# Sequence variants of a minibinder against a carboxymuconolactone decarboxylase family protein

The target is a carboxymuconolactone decarboxylase family protein from Actinomycetes.

Target sequence: MYRQRLDLAAVSPRAFELIAELELVLQQEGWADARLKGLVRIRVSQLNACGYHLDVHTRAALEGGETQERLNQLAGWRDSPLYSDAERAALAFAESLTQLSGFDVPDDSFGEAERLLGPYNLGNLILIVALGNARDRMYLATRAAPGSVTASERRR

Starting design (minibinder, 83 residues): MKLEDMTLSELYSEVQVVLADSGEKEAKKLAKKIFKVIIKKLKDKGLKKEAKEIKKIAKKNKLRAYFKAVKKLRKAIEKYGLD

Modelled complex:
Amino acid sequence: MYRQRLDLAAVSPRAFELIAELELVLQQEGWADARLKGLVRIRVSQLNACGYHLDVHTRAALEGGETQERLNQLAGWRDSPLYSDAERAALAFAESLTQLSGFDVPDDSFGEAERLLGPYNLGNLILIVALGNARDRMYLATRAAPGSVTASERRR
Amino acid sequence: MKLEDMTLSELYSEVQVVLADSGEKEAKKLAKKIFKVIIKKLKDKGLKKEAKEIKKIAKKNKLRAYFKAVKKLRKAIEKYGLD
């Protein structure tokens, strides 16, 4: 039976609160493309196999105007024409920073993201990816499930 | 579990998840419901001043305001040993 192992908000309320507040700040920063940020959040959670955040990020993206077609193809974005050059650069960067396959974020992925997004938006993207990975790890480690209210509302 | 059956500590935990993990429209909808229950529970415990402060902030129906209300709820829980 799959159930939550540990309630981080109960065990470490102030730390959990600060992490939740940082997520809210990163969502509300208006200097990066909101649609692009949504794709990156979903892609990070796909790579981490975090079902909880896959669900919440997908719902938020659709609420914000993302299409089901783009979400359906996201895991295969390299072979899809549906994404802009900026989106492709952001996705490649997000994968590099998430997987760290060579224990590095390669110059090519960093440079292309910087060129297409600019340093200000790339800085925001770094934080979004880092926090997305952290939150996925938190929820995977604790087997976090939606709370009673969120689960009820989301099934409607 | 119904909201009304949850403790103030459980409501504190759930509303943070709502604010962090929902899209803006859904977060506002859910936070409004959750804070209505929080305010009633604070009043039932005799904490009318805290309930009034939180109600004033929550009425703005803005995500940042809801998070300020979360912080005030945590401080009330700690100060009075609630739940």
């Amino acid at each position: 039976m799959y159930r939550q192992r540990l309630d981080l908000a109960a065990v470490s309320p102030r730390a959990f609160e600060l992490i939740a507040e940082l997520e809210l700040v990163l969502q509300q920063e208006g200097w990066a493309d909101a649609r692009l940020k949504g794709l990156v959040r979903i892609r990070v959670s796909q790579l981490n196999a975090c079902g909880y955040h896959l669900d919440v990020h997908t719902r938020a993206a659709l609420e914000g105007g993302e299409t089901q077609e783009r979400l359906n193809q996201l895991a295969g974005w390299r072979d899809s024409p549906l994404y802009s050059d900026a989106e492709r650069a952001a996705l490649a960067f997000a994968e590099s920073l998430t997987q760290l396959s060579g224990f590095d974020v390669p110059d090519d992925s960093f440079g292309e993201a910087e060129r297409l997004l600019g340093p200000y938006n790339l800085g925001n993207l770094i934080l979004i990816v880092a926090l997305g990975n952290a939150r996925d790890r938190m929820y995977l480690a604790t087997r976090a499930a939606p709370g009673s209210v969120t689960a009820s509302e989301r099934r409607r | 579990m119904k909201l009304e059956d949850m403790t103030l500590s459980e409501l504190y935990s759930e509303v943070q998840v709502v604010l962090a993990d929902s899209g803006e429209k859904e977060a506002k909808k859910l936070a409004k419901k959750i804070f209505k229950v929080i305010i009633k529970k604070l009043k039932d415990k005799g904490l009318k001043k805290e309930a009034k402060e939180i109600k004033k902030i929550a009425k703005k129906n803005k995500l940042r305001a809801y998070f300020k209300a979360v912080k005030k709820l945590r401080k009330a829980i700690e100060k009075y040993g609630l739940d």

Every structure and every binding outcome below was computed by structure prediction; none was measured.

## A20G, L63M, R74F

This variant carried three substitutions. Binder A20, in helix 1, packed on target A20 and E23 and made a backbone hydrogen bond to Q27. In helix 4, L63 packed on target L24, and R74 lay against R14 and E17, forming a salt bridge with E17 despite the like charge of R14.

Predicted binding fell sharply against the starting design, which remained the working design. The model gave no reliable placement for the variant, so its new contacts cannot be read. Loss of the positive charge opposite E17 may have contributed, but the three changes were not separated.

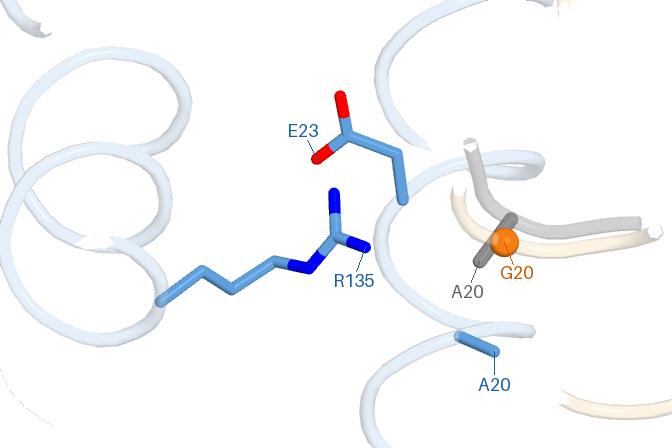
Close-up of A20G with target residues A20, E23 and R135; the old side chain is gray, the new one orange and the target blue. Dashes in these pictures mark polar contacts in a single prediction; the text follows the consensus of the predictions, so the two can differ.

## Q16L

Q16, in helix 1, packed on target F16 and E17. The substitution exchanged its polar side chain for a hydrophobic one of similar size.

Computed binding went up, and L16 was carried into the working design. The new leucine touched the same two target residues. A few contacts elsewhere were lost, including those of binder V17 with F16 and binder A20 with E23. The likely gain is that leucine suits the aromatic face of F16 better than a polar amide does.

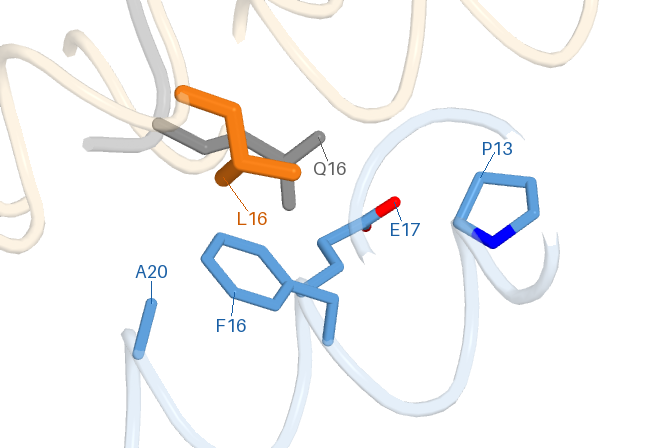
Close-up of Q16L with target residues P13, F16, E17 and A20.

## F67K

F67, in helix 4, packed on target A20, E21 and L24 in the working design. Lysine replaced this aromatic side chain with a long, positively charged one.

The variant was predicted to bind more weakly, and F67 was retained. K67 hydrogen-bonded to Q27 and packed on Q28, leaving all three former partners. Binder Y12 also exchanged its contacts with P13 and E17 for a hydrogen bond to E21. A charged group was probably a poor substitute for hydrophobic packing near A20 and L24.

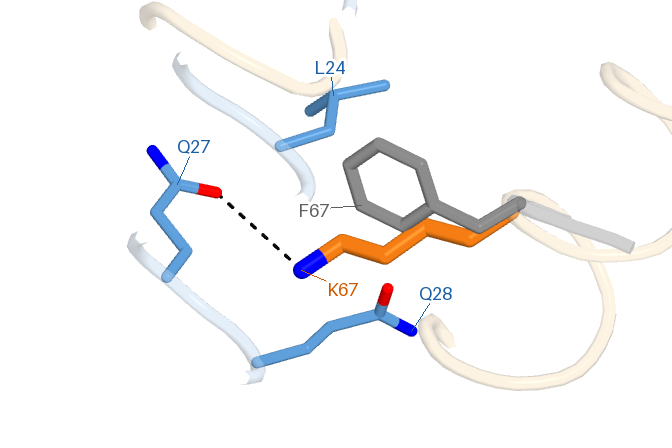
Close-up of F67K with target residues L24, Q27 and Q28, the old binder laid onto the new pose.

## D21N, E24K, F67L

D21, at the end of helix 1, had a dense set of contacts: hydrogen bonds to Y52 and Y139, a salt bridge with R135, packing on Y52, V56 and Y139, and a backbone hydrogen bond to R154. E24, in the following loop, made a backbone hydrogen bond to E63. F67 packed on target A20, E21 and L24.

Together, the three substitutions produced a large drop in predicted binding, and none was kept. The pose shifted. N21 kept its packing on Y52, with a backbone hydrogen bond to that residue and another hydrogen bond to H53, while K24 had no steady contact. L67 still packed on target A20 and E21. Removing the negative charge that paired with R135 is a plausible contributor, though the variant cannot assign the loss to one position.

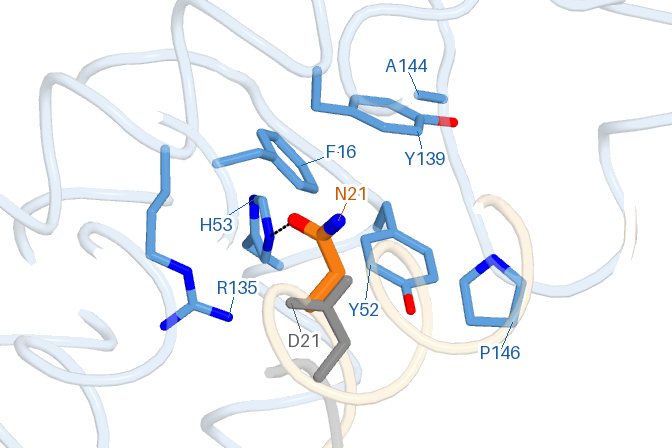
Close-up of D21N with target residues F16, Y52, H53, R135, Y139, A144 and P146.

## R64M

R64, in helix 4, hydrogen-bonded to target Q28 and formed a salt bridge with E29. Methionine removed the charge but kept a long side chain.

This variant was predicted to bind more tightly and became the working design, now with L16 and M64. M64 packed on L24. Binder V17 again packed on F16, and I34 on V149, while Y12 lost its packing on P13. The hydrophobic contact with L24 may have been worth more than the polar pairing it replaced.

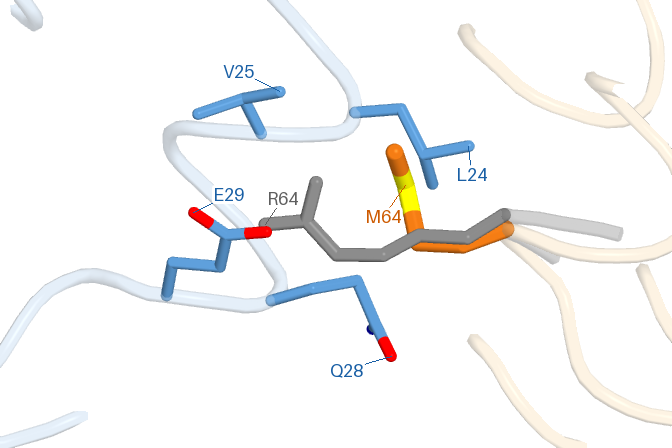
Close-up of R64M with target residues L24, V25, Q28 and E29.

## S22G

S22, in the loop after helix 1, made only light contact with target Q27 and R154. Glycine removed its small polar side chain.

Computed binding went down, so S22 stayed. G22 lightly touched Q27 and V56, and two neighboring backbone hydrogen bonds disappeared: binder A20 to Q27, and D21 to R154. These losses may have mattered, but such slight contacts at position 22 itself explain little.

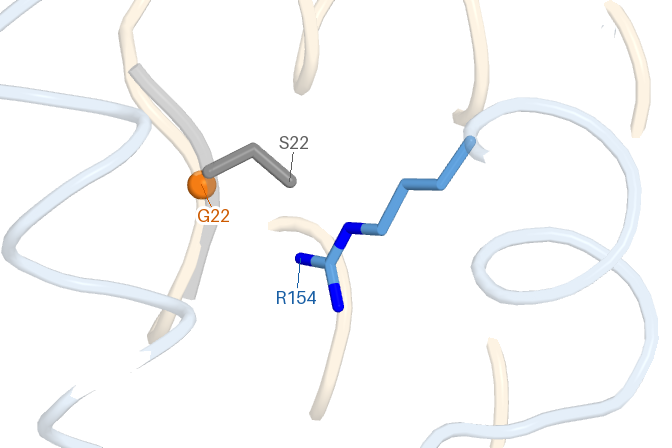
Close-up of S22G with target residue R154.

## K71Y

K71, in helix 4, formed a salt bridge with target E21. Tyrosine replaced the positive charge with a neutral aromatic ring.

The variant was predicted to bind far more weakly, and the working design was left unchanged. Y71 only grazed R14. Nearby, F67 no longer packed on E17, and L63 no longer packed on Q28; in helix 1, V17 lost F16. Loss of the charge pairing with E21 is the simplest likely reason.

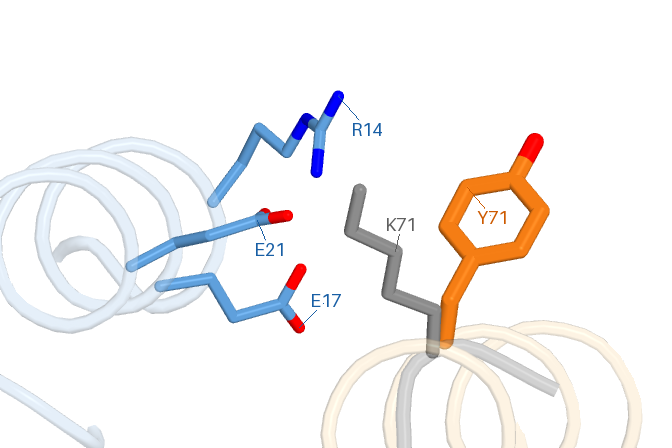
Close-up of K71Y with target residues R14, E17 and E21.

## L16K, A20R, K25N

L16 packed on target F16 and E17. Binder A20 packed on target A20 and E23, with a backbone hydrogen bond to Q27. K25, at the start of helix 2, packed on E63 and made a backbone hydrogen bond to it.

With all three residues changed, predicted binding dropped steeply and the working design stood. No dependable pose emerged, so there are no new contacts to interpret. Placing charged side chains where L16 and A20 had packed may have been unfavorable, but the individual effects remain unknown.

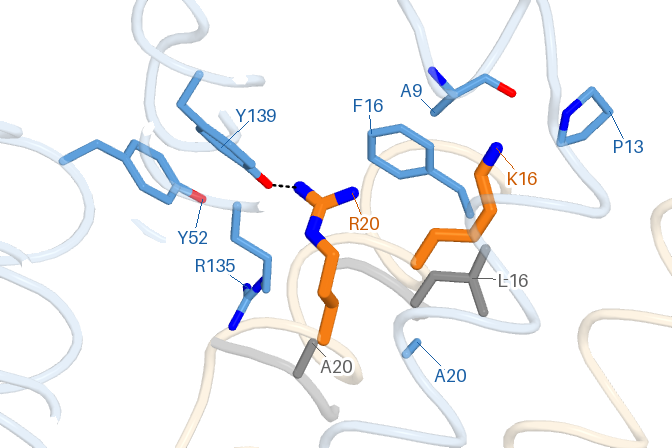
Close-up of A20R and L16K with target residues A9, P13, F16, A20, Y52, R135 and Y139.

## E14F, V17M, A20Q

These substitutions all lay in helix 1. E14 packed on G147 and V149 and hydrogen-bonded to the backbone of S148 and V149. V17 packed on F16. Binder A20 packed on target A20 and E23 and made a backbone hydrogen bond to Q27.

The combination was predicted to bind much more weakly and was not adopted. F14 packed on V149 and E153, M17 moved to Y52 and Y139, and Q20 kept its earlier contacts while adding packing and a hydrogen bond to R135. The pose shifted, however, and K33 lost its salt bridge with E153. The larger side chains may have disturbed the fit; which one did so is unresolved.

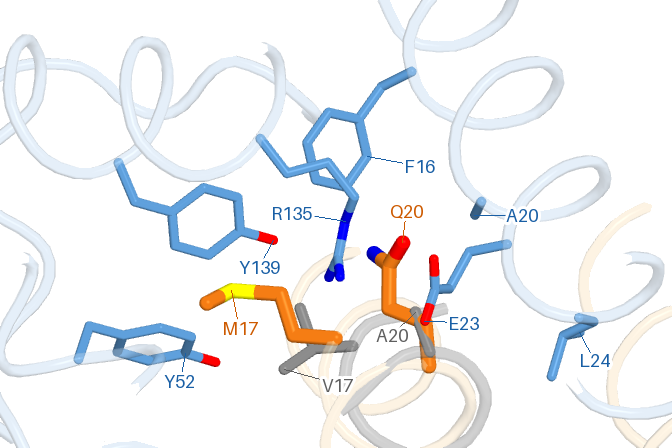
Close-up of A20Q and V17M with target residues F16, A20, E23, L24, Y52, R135 and Y139.

## R74I

R74, in helix 4, packed on target R14 and E17 and formed a salt bridge with E17. Isoleucine offered a shorter, uncharged side chain.

Computed binding went down by a large margin, and R74 was retained. I74 still packed on E17, but the salt bridge was gone. Y12 also lost its hydrogen bond to E17, and F67 its packing on target A20. Hydrophobic contact was probably a poor replacement for a positive charge facing E17.

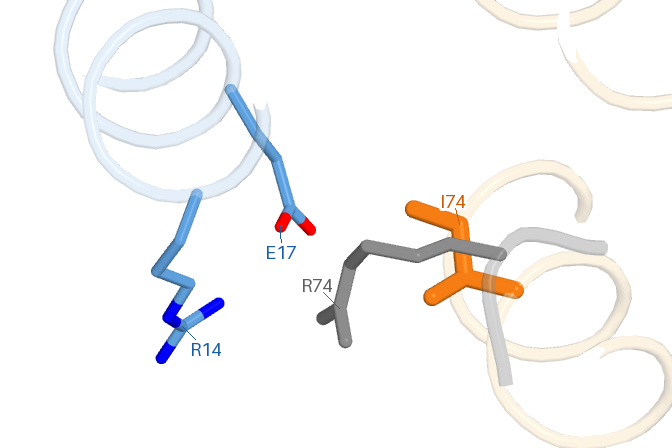
Close-up of R74I with target residues R14 and E17.

## L19Y

L19, in helix 1, lightly touched target L24 and Q27. Tyrosine brought a larger, aromatic side chain with a polar hydroxyl.

The variant was predicted to bind more weakly and was set aside. Y19 made no steady contact with the target. Binder A20 switched its backbone hydrogen bond from Q27 to R135, V17 lost F16, and F67 lost L24. The bulkier side chain may have fitted poorly, although the contacts do not establish this.

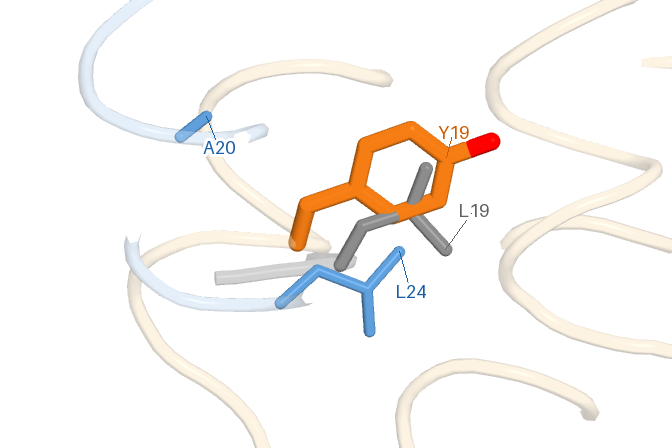
Close-up of L19Y with target residues A20 and L24.

## F67D

In the working design, F67 packed on target E17, A20, E21 and L24. Aspartate put a short, negatively charged side chain there.

Predicted binding was far weaker, and the phenylalanine remained. D67 packed only on L24. L16 lost its packing on F16, and D21 its hydrogen bond to Y139. A negative charge was likely unsuited to a site lined by hydrophobic residues and two glutamates.

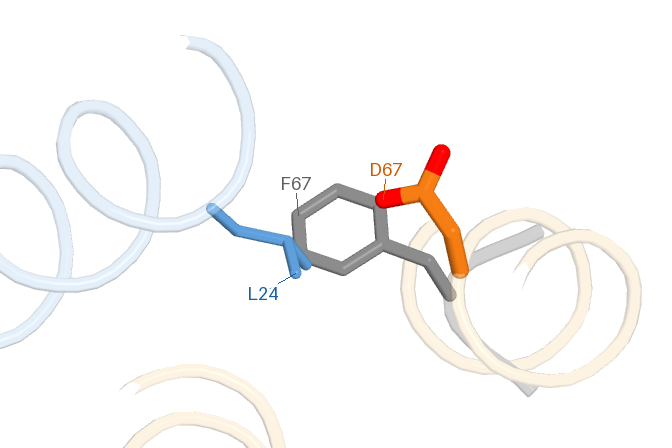
Close-up of F67D with target residue L24, the old binder laid onto the new pose.

## E26D

E26, in helix 2, formed a salt bridge with target R154 and a backbone hydrogen bond to E63. Aspartate has the same charge on a shorter side chain.

Computed binding went down, and E26 was kept. Both contacts were lost, leaving D26 close to the like charge of E63. The shorter side chain probably could not maintain the pairing with R154.

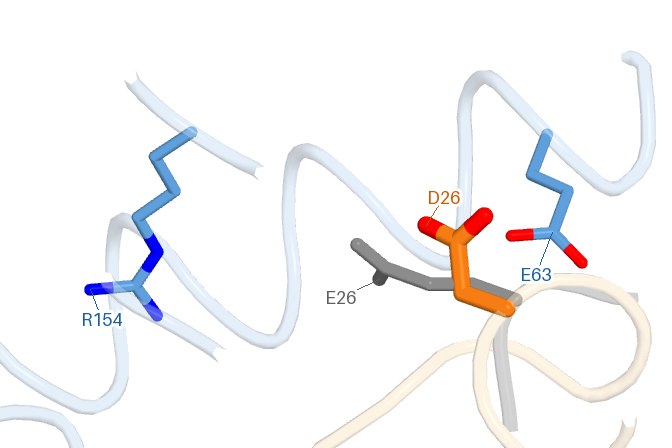
Close-up of E26D with target residues E63 and R154.

## E14L

E14 packed on target G147 and V149 and hydrogen-bonded to the backbone of S148 and V149. Leucine removed both its charge and its hydrogen-bonding ability.

Predicted binding was essentially unchanged, so the working design kept E14. L14 packed on V149 alone. K33 gained a hydrogen bond to the backbone of E153, while D21 lost its backbone hydrogen bond to R154. Hydrophobic contact with V149 may have offset the lost polar contacts.

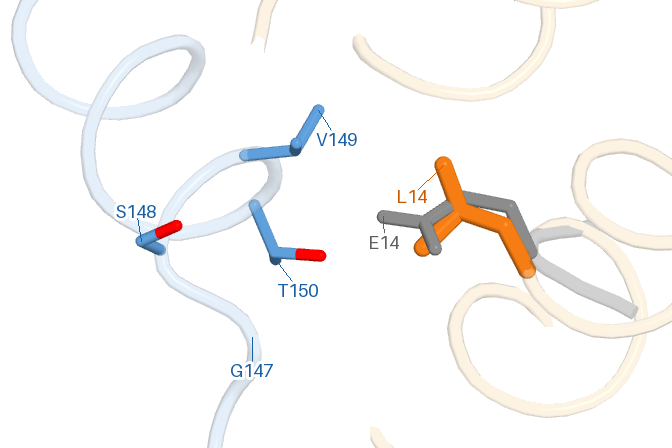
Close-up of E14L with target residues G147, S148, V149 and T150.

## F67Q

F67 again started from packing on target E17, A20, E21 and L24. Glutamine offered a polar but uncharged side chain.

The variant was predicted to bind far more weakly and was not carried forward. Q67 packed only on E21. The likely problem was polarity: even without a charge, the new side chain did not recover the hydrophobic packing on A20 and L24.

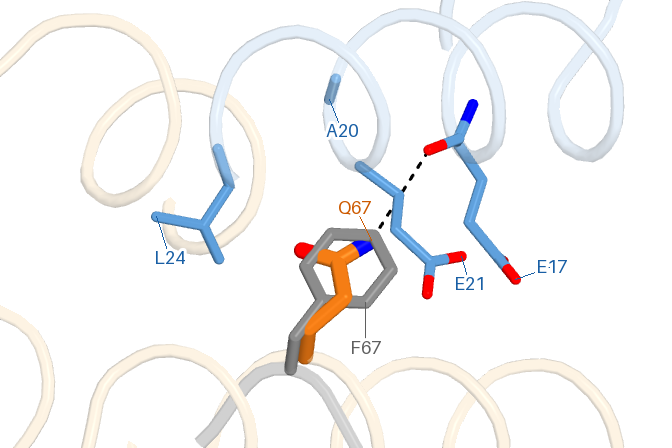
Close-up of F67Q with target residues E17, A20, E21 and L24.

## S13K, E14R, K25R

S13, in helix 1, lightly touched target A9. E14 packed on G147 and V149 and hydrogen-bonded to the backbone of S148 and V149. K25 packed on E63 and made a backbone hydrogen bond to it.

The three substitutions together left computed binding about level, and the working design did not change. K13 formed a salt bridge with D7 and packed on A9, R14 merely brushed G147, and R25 preserved both contacts of K25. Elsewhere, K33 lost its salt bridge with E153. The gained and lost charge pairs may have roughly balanced.

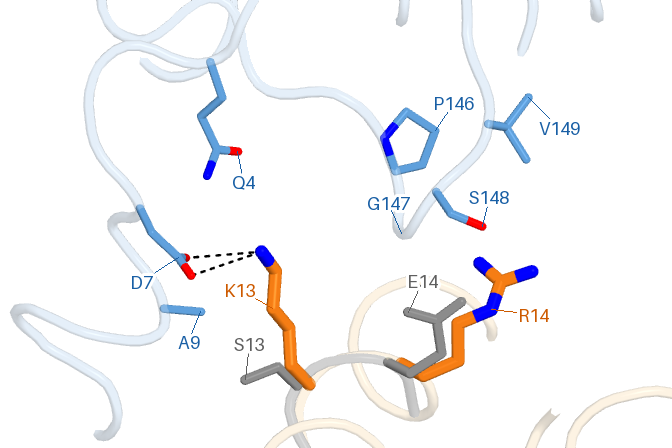
Close-up of E14R and S13K with target residues Q4, D7, A9, P146, G147, S148 and V149.

## E24T, L63M, F67L

E24, in the loop before helix 2, made a backbone hydrogen bond to target E63. L63 packed on L24 and Q28, and F67 on target E17, A20, E21 and L24, both from helix 4.

The combination was predicted to bind more tightly, and all three substitutions entered the working design. T24 packed on A60 and E63, M63 on L24, and L67 on E21 and L24. S13 gained packing on A9 and a hydrogen bond to its backbone, and Y12 packed on P13, while E14 lost its contacts with G147 and the backbone of S148 and V149. Position 67 stayed hydrophobic, which probably helped preserve the contact with L24, but the gain cannot be credited to any one change.

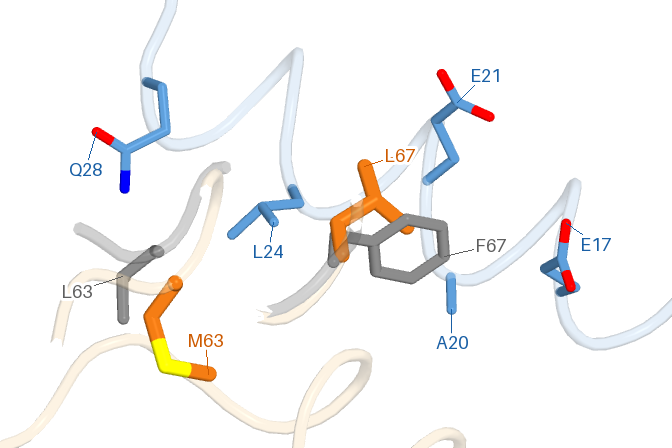
Close-up of F67L and L63M with target residues E17, A20, E21, L24 and Q28.

## Final design

The last variant was the overall best, with predicted binding far tighter than that of the starting design. It carried Q16L, E24T, L63M, R64M and F67L.

Final design: MKLEDMTLSELYSEVLVVLADSGTKEAKKLAKKIFKVIIKKLKDKGLKKEAKEIKKIAKKNKMMAYLKAVKKLRKAIEKYGLD

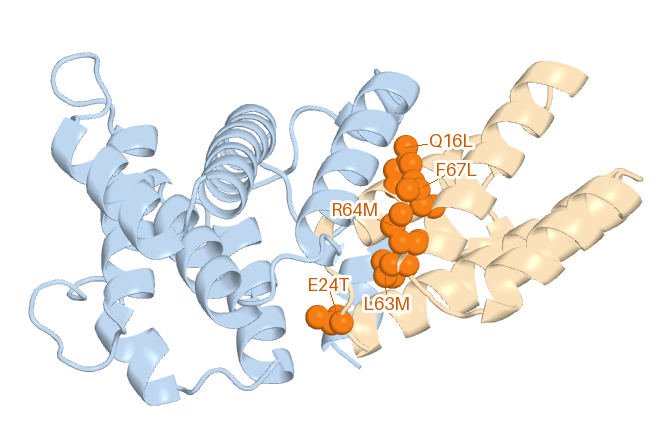
The whole final complex, with the target in pale blue, the binder in pale orange and the side chains that differ from the start as orange spheres.

## What this target wants from a binder

The predictions favor a hydrophobic strip flanked by well-placed charges. At binder position 16, leucine beside target F16 was favored over glutamine. At position 64, methionine against L24 was favored over arginine. Position 67 also needs a hydrophobic side chain: lysine, aspartate and glutamine each weakened predicted binding when tested alone. Leucine there appeared in one weaker and one tighter combination, so its merit relative to phenylalanine is open. The same applies to methionine at position 63.

Charge matters around this strip. The predictions favor K71 facing target E21 and R74 facing E17; uncharged replacements tested alone, tyrosine and isoleucine respectively, caused large losses. E26 is favored for its pairing with R154, and the shorter aspartate did not suffice. D21 had many contacts with Y52 and nearby arginines, so keeping its acid is prudent, but it was changed only alongside other residues.

Some positions are less certain. Glycine, arginine and glutamine at binder position 20 all appeared in much weaker variants, always with other changes, so keeping alanine is a cautious choice rather than an isolated lesson. Threonine at position 24 belongs to the best design and lysine to a weaker one, again only in combinations. Serine at 22 and leucine at 19 were favored over glycine and tyrosine, though the contacts explain this only partly. Position 14 seems more tolerant: leucine alone made little difference.

Overall, the predictions advise against polar or charged side chains at position 67, against giving up the positive charges at 71 and 74, and against judging a substitution by its new contacts alone. K67 gained a hydrogen bond and still lost predicted binding.